# Review of a minibinder against a putative restriction endonuclease domain-containing protein

The target is a putative restriction endonuclease domain-containing protein from Bacteroidota.

Target sequence: MREAIVISTRAIGGFSDDEFYHFCQDNRDLTFERDADGKVILMPNTGGKTGDRNAEITFQLRAWNKAHKLGVTFDSSTTFRLPNTAMRSPDAAWIARERWNKLTTKEQEQFPPLCPDFVIELRSRTDSLAGLGKKMQEWMENGCRLGWLIDVKGQATHVYRPGREVQKIASFDVSLSGEEVLPGFTLDLRELK

Starting binder: DEIERALLGMLKTLKKVLKTGDYEEAYQVFKSYAEYFKAKGDTKFAEFFSALAENYLRRARRQ

Modelled complex:
Amino acid sequence: MREAIVISTRAIGGFSDDEFYHFCQDNRDLTFERDADGKVILMPNTGGKTGDRNAEITFQLRAWNKAHKLGVTFDSSTTFRLPNTAMRSPDAAWIARERWNKLTTKEQEQFPPLCPDFVIELRSRTDSLAGLGKKMQEWMENGCRLGWLIDVKGQATHVYRPGREVQKIASFDVSLSGEEVLPGFTLDLRELK
Amino acid sequence: DEIERALLGMLKTLKKVLKTGDYEEAYQVFKSYAEYFKAKGDTKFAEFFSALAENYLRRARRQ
């Protein structure tokens, strides 16, 4: 499967949150998302270079979070239920401790029903920049406070902040700042070349 | 088109099996899709549905 396939579910009555969670659990070798309209999206498998870069991103974020202990980090295997009802998986995410702690045990163990405070989306060869940009806007509209769309092919990073213009950083010879959302966090883009 | 119809049929079956627990029926449906795409020369979707069928065959055997 080289690219995502979008499937309208209206003809079969859609999936409840519980149905979506459980059929995903029964099919762990596949990756599904659900958009705000209830369409199911069958996601492509991760390629080797993308997997290596995802591991690097998760490592840098996790190392910072272990040192600062301000929240919880998530890798690309975690799906979140957004306020608009979409079910989305970022390549990396961070949630402030107090927001995570308000969830029940069931919510923490299944698809957590909140939008992360911070997300990273790493553009794969099968992703269009326009399509991933729409996903980033969805993150921002659902409560995300800082988002990075990292485009290795284009050698650029697009920084998303709620209510602000998208900032393009057209170099991988720099580090990205977590700003006030992730105080003291920097991600070294040179490690993703 | 054929691929979209098959994937919708897949989702319908996956939704049904959550309710019924009839993993054998799910296996037979996915096996039929695999055979259909194999006959059409679509090896990618034939392999996709074959792997899905094997997953549900294993689940049926564990019941």

All structures and binding outcomes here are computed predictions, and none has been measured.

## L18R

The first mutant puts arginine in place of Leu18, which sits on binder helix 1 against the target's Glu19, His22 and Phe23. Applied to this binder, L18R is predicted to be highly detrimental to binding. The mutant cannot be placed reliably on the target, so there are no new contacts to interpret. A long, charged side chain probably fits poorly where leucine covers aromatic rings. The starting design remains the running best.

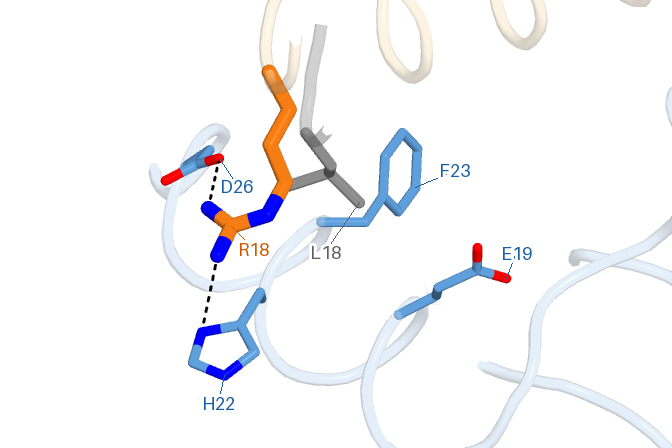
L18R, with the old side chain in gray, the new one in orange, and target Glu19, His22, Phe23 and Asp26 in blue. Throughout, dashed lines are the polar contacts of just the one model drawn; a bond that most other predictions lack is treated as absent in the text.

## K44E

Lys44, on binder helix 3, only grazes the target's Arg2, and this edit reverses its charge. Adding K44E to the binder should make binding tighter. Glu44 lies against Arg2 and forms a salt bridge with it, while the binder's Phe45 loses contact with target Met1. The gain plausibly comes from replacing a positive charge near the target's positive N-terminal end with a compatible side chain that can reach it. K44E is carried forward into the running best.

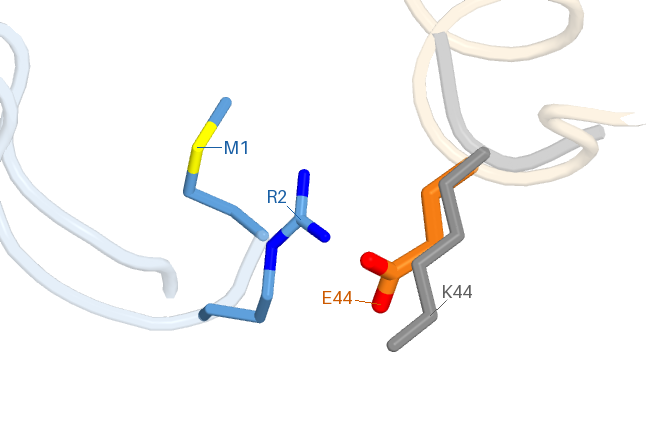
K44E beside target Met1 and Arg2.

## A51K

Ala51, also on binder helix 3, has no lasting contact with the target and here becomes lysine. With A51K, predicted binding holds about level. The lysine finds no steady partner either, which suggests that this position lies outside the working interface. The edit is not kept.

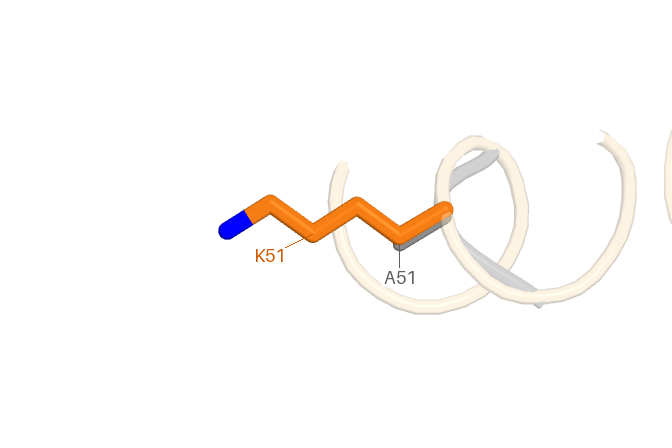
A51K, with no target residue near enough to be drawn.

## L18R on the K44E background

This mutant brings arginine to position 18 of the running best, where Leu18 still rests on target Glu19, His22 and Phe23. With L18R in place, the binder is expected to bind far more loosely. Arg18 keeps His22 and forms a salt bridge with target Asp26, but leaves Glu19 and Phe23. On binder helix 3, Asn55 loses its hydrogen bond to the Asp26 backbone, Tyr56 its packing against target Asn27, and Arg59 its packing against Asp26. The new charge pair apparently cannot repay the lost nonpolar cover and the disturbance nearby. Leu18 stays.

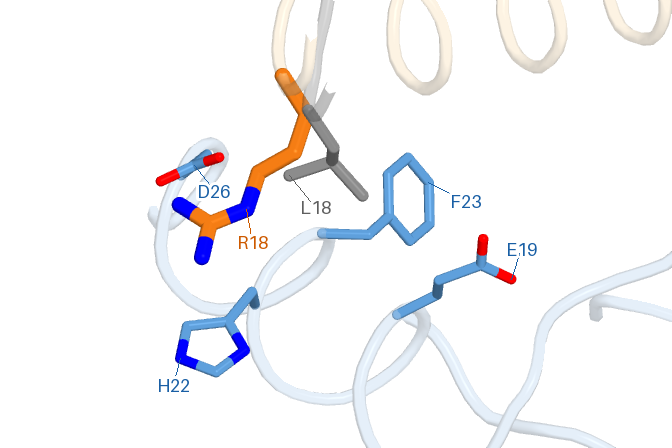
L18R among target Glu19, His22, Phe23 and Asp26.

## Y56M

Methionine replaces Tyr56 of binder helix 3, which lies against the target's loop residue Asn27 and hydrogen-bonds to it. Y56M is predicted to be detrimental to binding. Met56 makes no stable target contact, and binder Asn55 loses its bond to the target's Asp26 backbone. On helix 1, Leu11 trades target Phe15 for Phe32, and Leu18 trades target Glu19 for Asp26. Tyrosine's rigid ring and hydroxyl likely hold this edge in a way that flexible methionine cannot. The running best is unchanged.

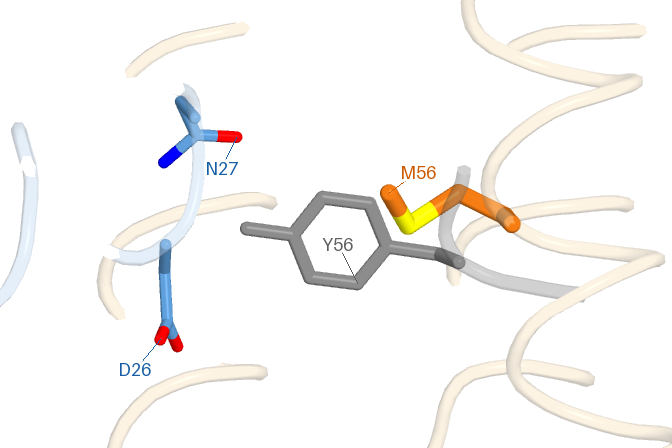
Y56M near target Asp26 and Asn27.

## R59I

Arg59, near the end of binder helix 3, meets target Asp26 through packing, a salt bridge and a hydrogen bond to its backbone. Changing it to isoleucine should leave binding about the same. Ile59 only brushes Asp26, but Tyr23 on binder helix 2 gains a hydrogen bond to that residue. The new bond may compensate, or the salt bridge may be worth little, as is common for charge pairs exposed to water. The edit is not carried forward.

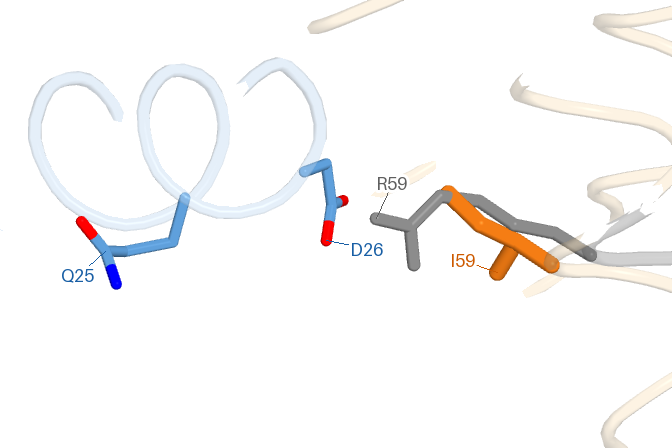
R59I beside target Gln25 and Asp26.

## L18P

This mutant places proline at binder Leu18, the helix 1 residue covering target Glu19, His22 and Phe23. With L18P, predicted binding worsens sharply. Pro18 makes only a glancing contact with target Asp26, although the binder's Lys19 picks up a salt bridge to target Glu19. Proline lacks a backbone amide hydrogen and may strain the helix. Like arginine, it also gives up Phe23, which points to leucine's nonpolar packing as the important feature. Leu18 is retained.

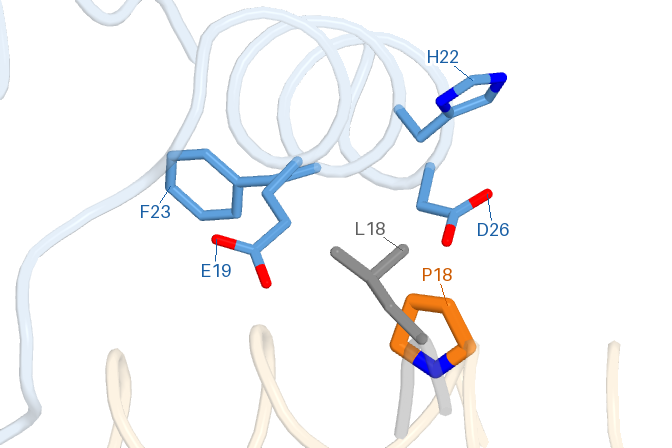
L18P with target Glu19, His22, Phe23 and Asp26.

## E44N

The binder's Glu44, which lies along target Arg2 and pairs with its charge, becomes the shorter, neutral asparagine. Once E44N is introduced, the binder is predicted to hold the target more loosely. Asn44 has no persistent target contact. Either the lost charge or the shorter reach could be responsible, and this mutant alone cannot separate them. The running best keeps Glu44.

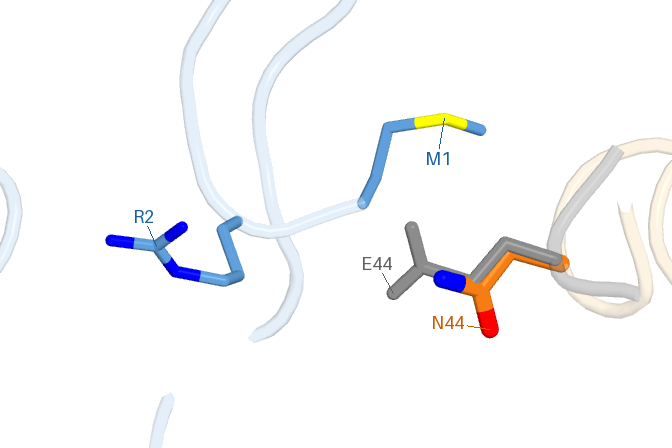
E44N near target Met1 and Arg2.

## L7Q

Glutamine replaces Leu7, which sits on binder helix 1 against Ile5 and Ile7 of a target strand. Applied to the running best, L7Q is predicted to be strongly detrimental. Gln7 retains only target Ile7. Binder Leu8 loses target Ile7 and Ile12, and binder Met10 loses target Phe32. New contacts from binder Leu11 to target Thr9 and Ile12, and a salt bridge from binder Lys15 to target Glu19, do not make up for this. The likely cost is burying a polar amide against side chains that offer it no hydrogen bonds. The edit is dropped.

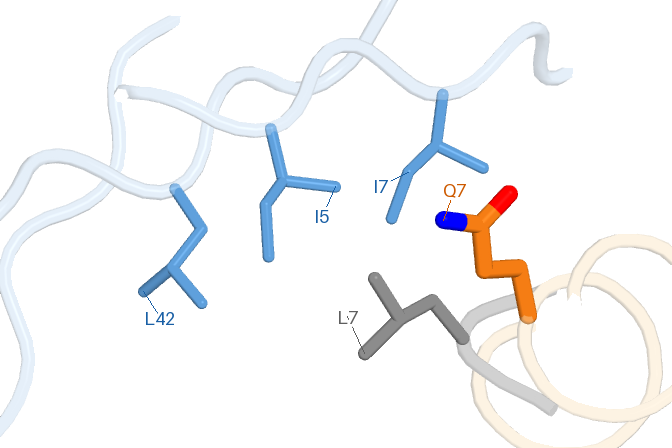
L7Q against target Ile5, Ile7 and Leu42.

## K12I

Lys12 on binder helix 1 touches the target's loop residue Ile12, and this edit makes it an isoleucine too. Adding K12I should make binding weaker. The new side chain still meets target Ile12, and binder Phe45 regains target Met1. However, binder Leu8 loses target Ile7 and Ile12, and binder Leu11 loses target Phe23. A side chain that branches close to the backbone may unsettle its neighbors where lysine's flexible stem does not. Lys12 stays.

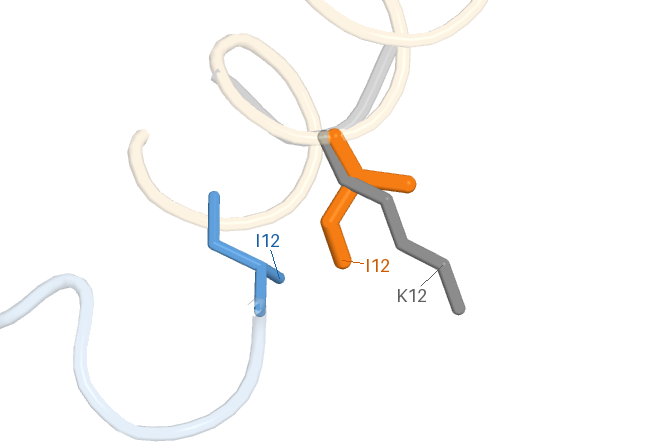
K12I next to the target's Ile12.

## F48Y

This edit adds a hydroxyl to Phe48 of binder helix 3, whose ring rests on target Leu30 and Leu42. With F48Y, computed binding worsens greatly. Tyr48 keeps both leucines, but binder Leu8 loses target Ile7 and binder Met10 loses target Phe32. These modest changes do not fully explain so large a drop. One possibility is that the hydroxyl enters a snug, nonpolar site with no room or partner for it. The running best keeps Phe48.

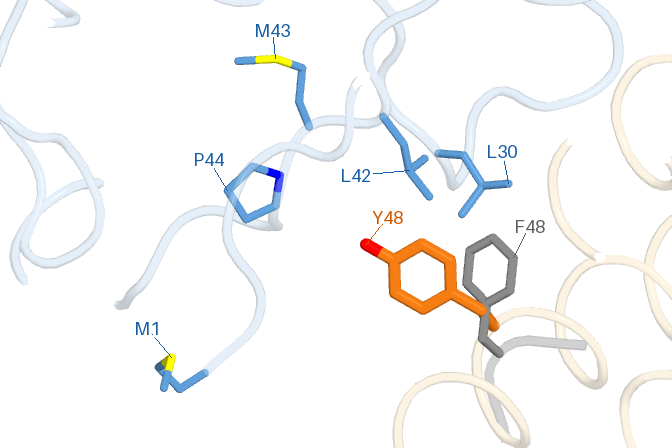
F48Y surrounded by target Met1, Leu30, Leu42, Met43 and Pro44.

## Y56L

Leucine now replaces the binder's Tyr56, the packing and hydrogen-bonding partner of target Asn27. With Y56L in place, the binder is expected to bind more loosely. Leu56 has no steady hold on the target, and binder Asn55 again loses its bond to target Asp26. Binder Leu11 and Leu18 switch partners as they do in Y56M, and binder Leu52 gains target Leu30. The shared pattern suggests that hydrophobic bulk alone cannot replace tyrosine's reach and polar tip. The edit is not kept.

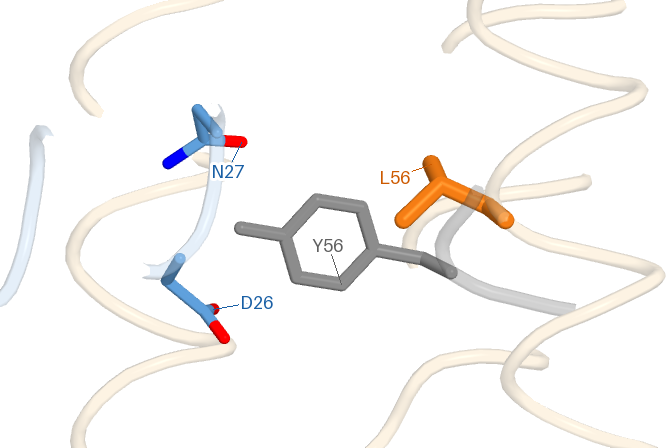
Y56L near target Asp26 and Asn27.

## E44Q

Binder Glu44, the salt-bridge partner of target Arg2, becomes glutamine, which is similar in length but uncharged. E44Q is predicted to be roughly neutral for binding. Gln44 loses Arg2 and only skims target Met1, so the salt bridge appears dispensable. Since glutamate and glutamine fare alike, while asparagine and lysine fare worse than glutamate, the position probably needs enough reach without a positive charge. Glu44 remains in the running best.

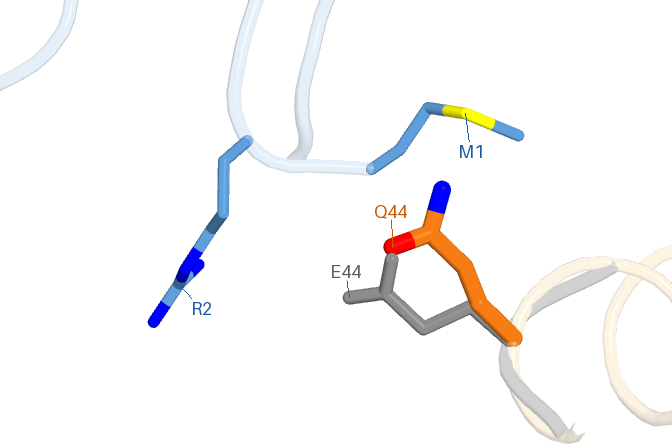
E44Q beside target Met1 and Arg2.

## L14F

Phenylalanine replaces Leu14, which sits on binder helix 1 against target Phe23. Adding L14F to the binder should make binding tighter. Phe14 keeps Phe23 and also reaches target Asn27 and Phe32. Binder Tyr23 now leans on target Asp26 and hydrogen-bonds to it, and binder Phe45 regains target Met1, though binder Leu8 loses target Ile7. The larger ring seems to fill space beside the target's phenylalanines that leucine leaves open. L14F joins K44E in the running best.

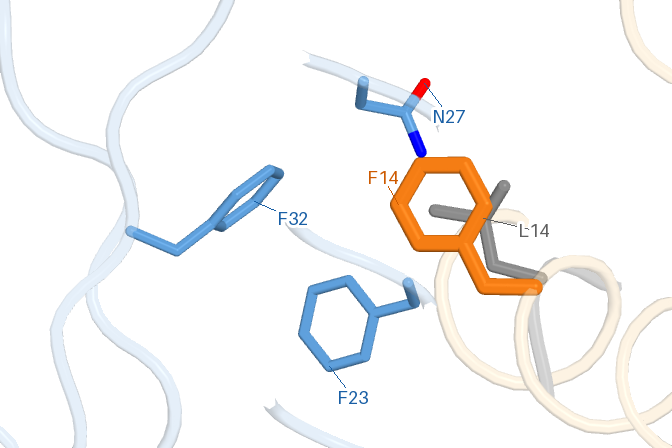
L14F among target Phe23, Asn27 and Phe32.

## F14E

This mutant puts glutamate in place of the binder's Phe14, which contacts target Phe23, Asn27 and Phe32. With F14E, predicted binding worsens. Glu14 still touches Phe23 and hydrogen-bonds to Asn27, but it loses Phe32 and brings a negative charge close to target Asp26. Binder Met10 also loses Phe32, and binder Tyr23 lets go of Asp26. Repulsion and lost aromatic packing probably outweigh the new hydrogen bond. Phe14 stays.

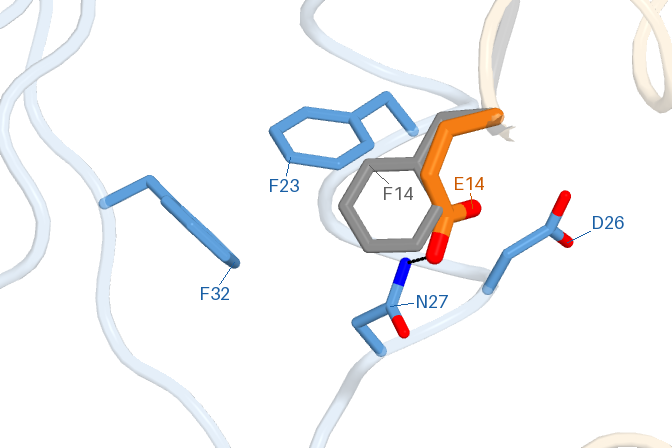
F14E with target Phe23, Asp26, Asn27 and Phe32.

## The final design

The best design overall carries K44E and L14F: DEIERALLGMLKTFKKVLKTGDYEEAYQVFKSYAEYFKAKGDTEFAEFFSALAENYLRRARRQ

It is predicted to bind far better than the start, and its interface is modelled with confidence. In this complex, binder Glu44 lies against target Met1 and hydrogen-bonds to its backbone instead of pairing with Arg2, another sign that the salt bridge is optional.

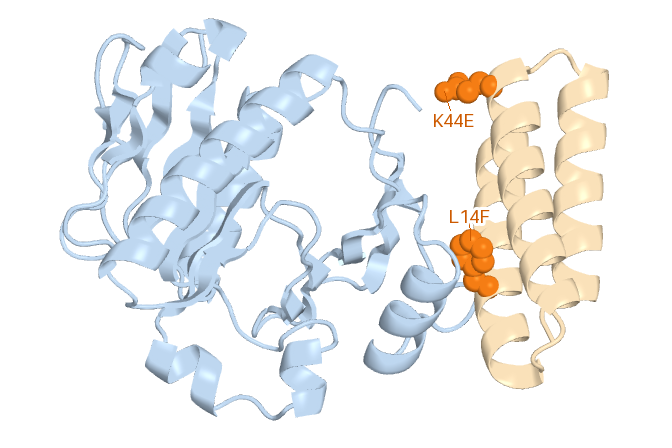
The whole final complex, with the target in pale blue, the binder in pale orange, and the side chains changed by K44E and L14F as orange spheres.

## What this target wants from a binder

The predictions favor a nonpolar face on binder helix 1. Leu7 covers target Ile5 and Ile7, Leu18 covers target His22 and Phe23, and an aromatic ring at position 14 spans target Phe23 and Phe32. Binder Leu8, Met10 and Leu11 extend this face, and Lys15 bonds to the backbone of target Ile12 and Gly14, though these binder positions are untested.

On helix 3, the predictions favor phenylalanine at 48 against target Leu30 and Leu42, tyrosine at 56 against target Asn27, and glutamate or glutamine at 44 near the target's N-terminus. Position 51 tolerates lysine and position 59 tolerates isoleucine, without gain.

The changes to avoid are polar or charged groups at binder positions 7, 14, 18 and 48, proline at 18, isoleucine at 12, lysine or asparagine at 44, and aliphatic replacements for Tyr56. Where a mutant trades nonpolar packing for a new salt bridge or hydrogen bond, the predictions favor keeping the packing.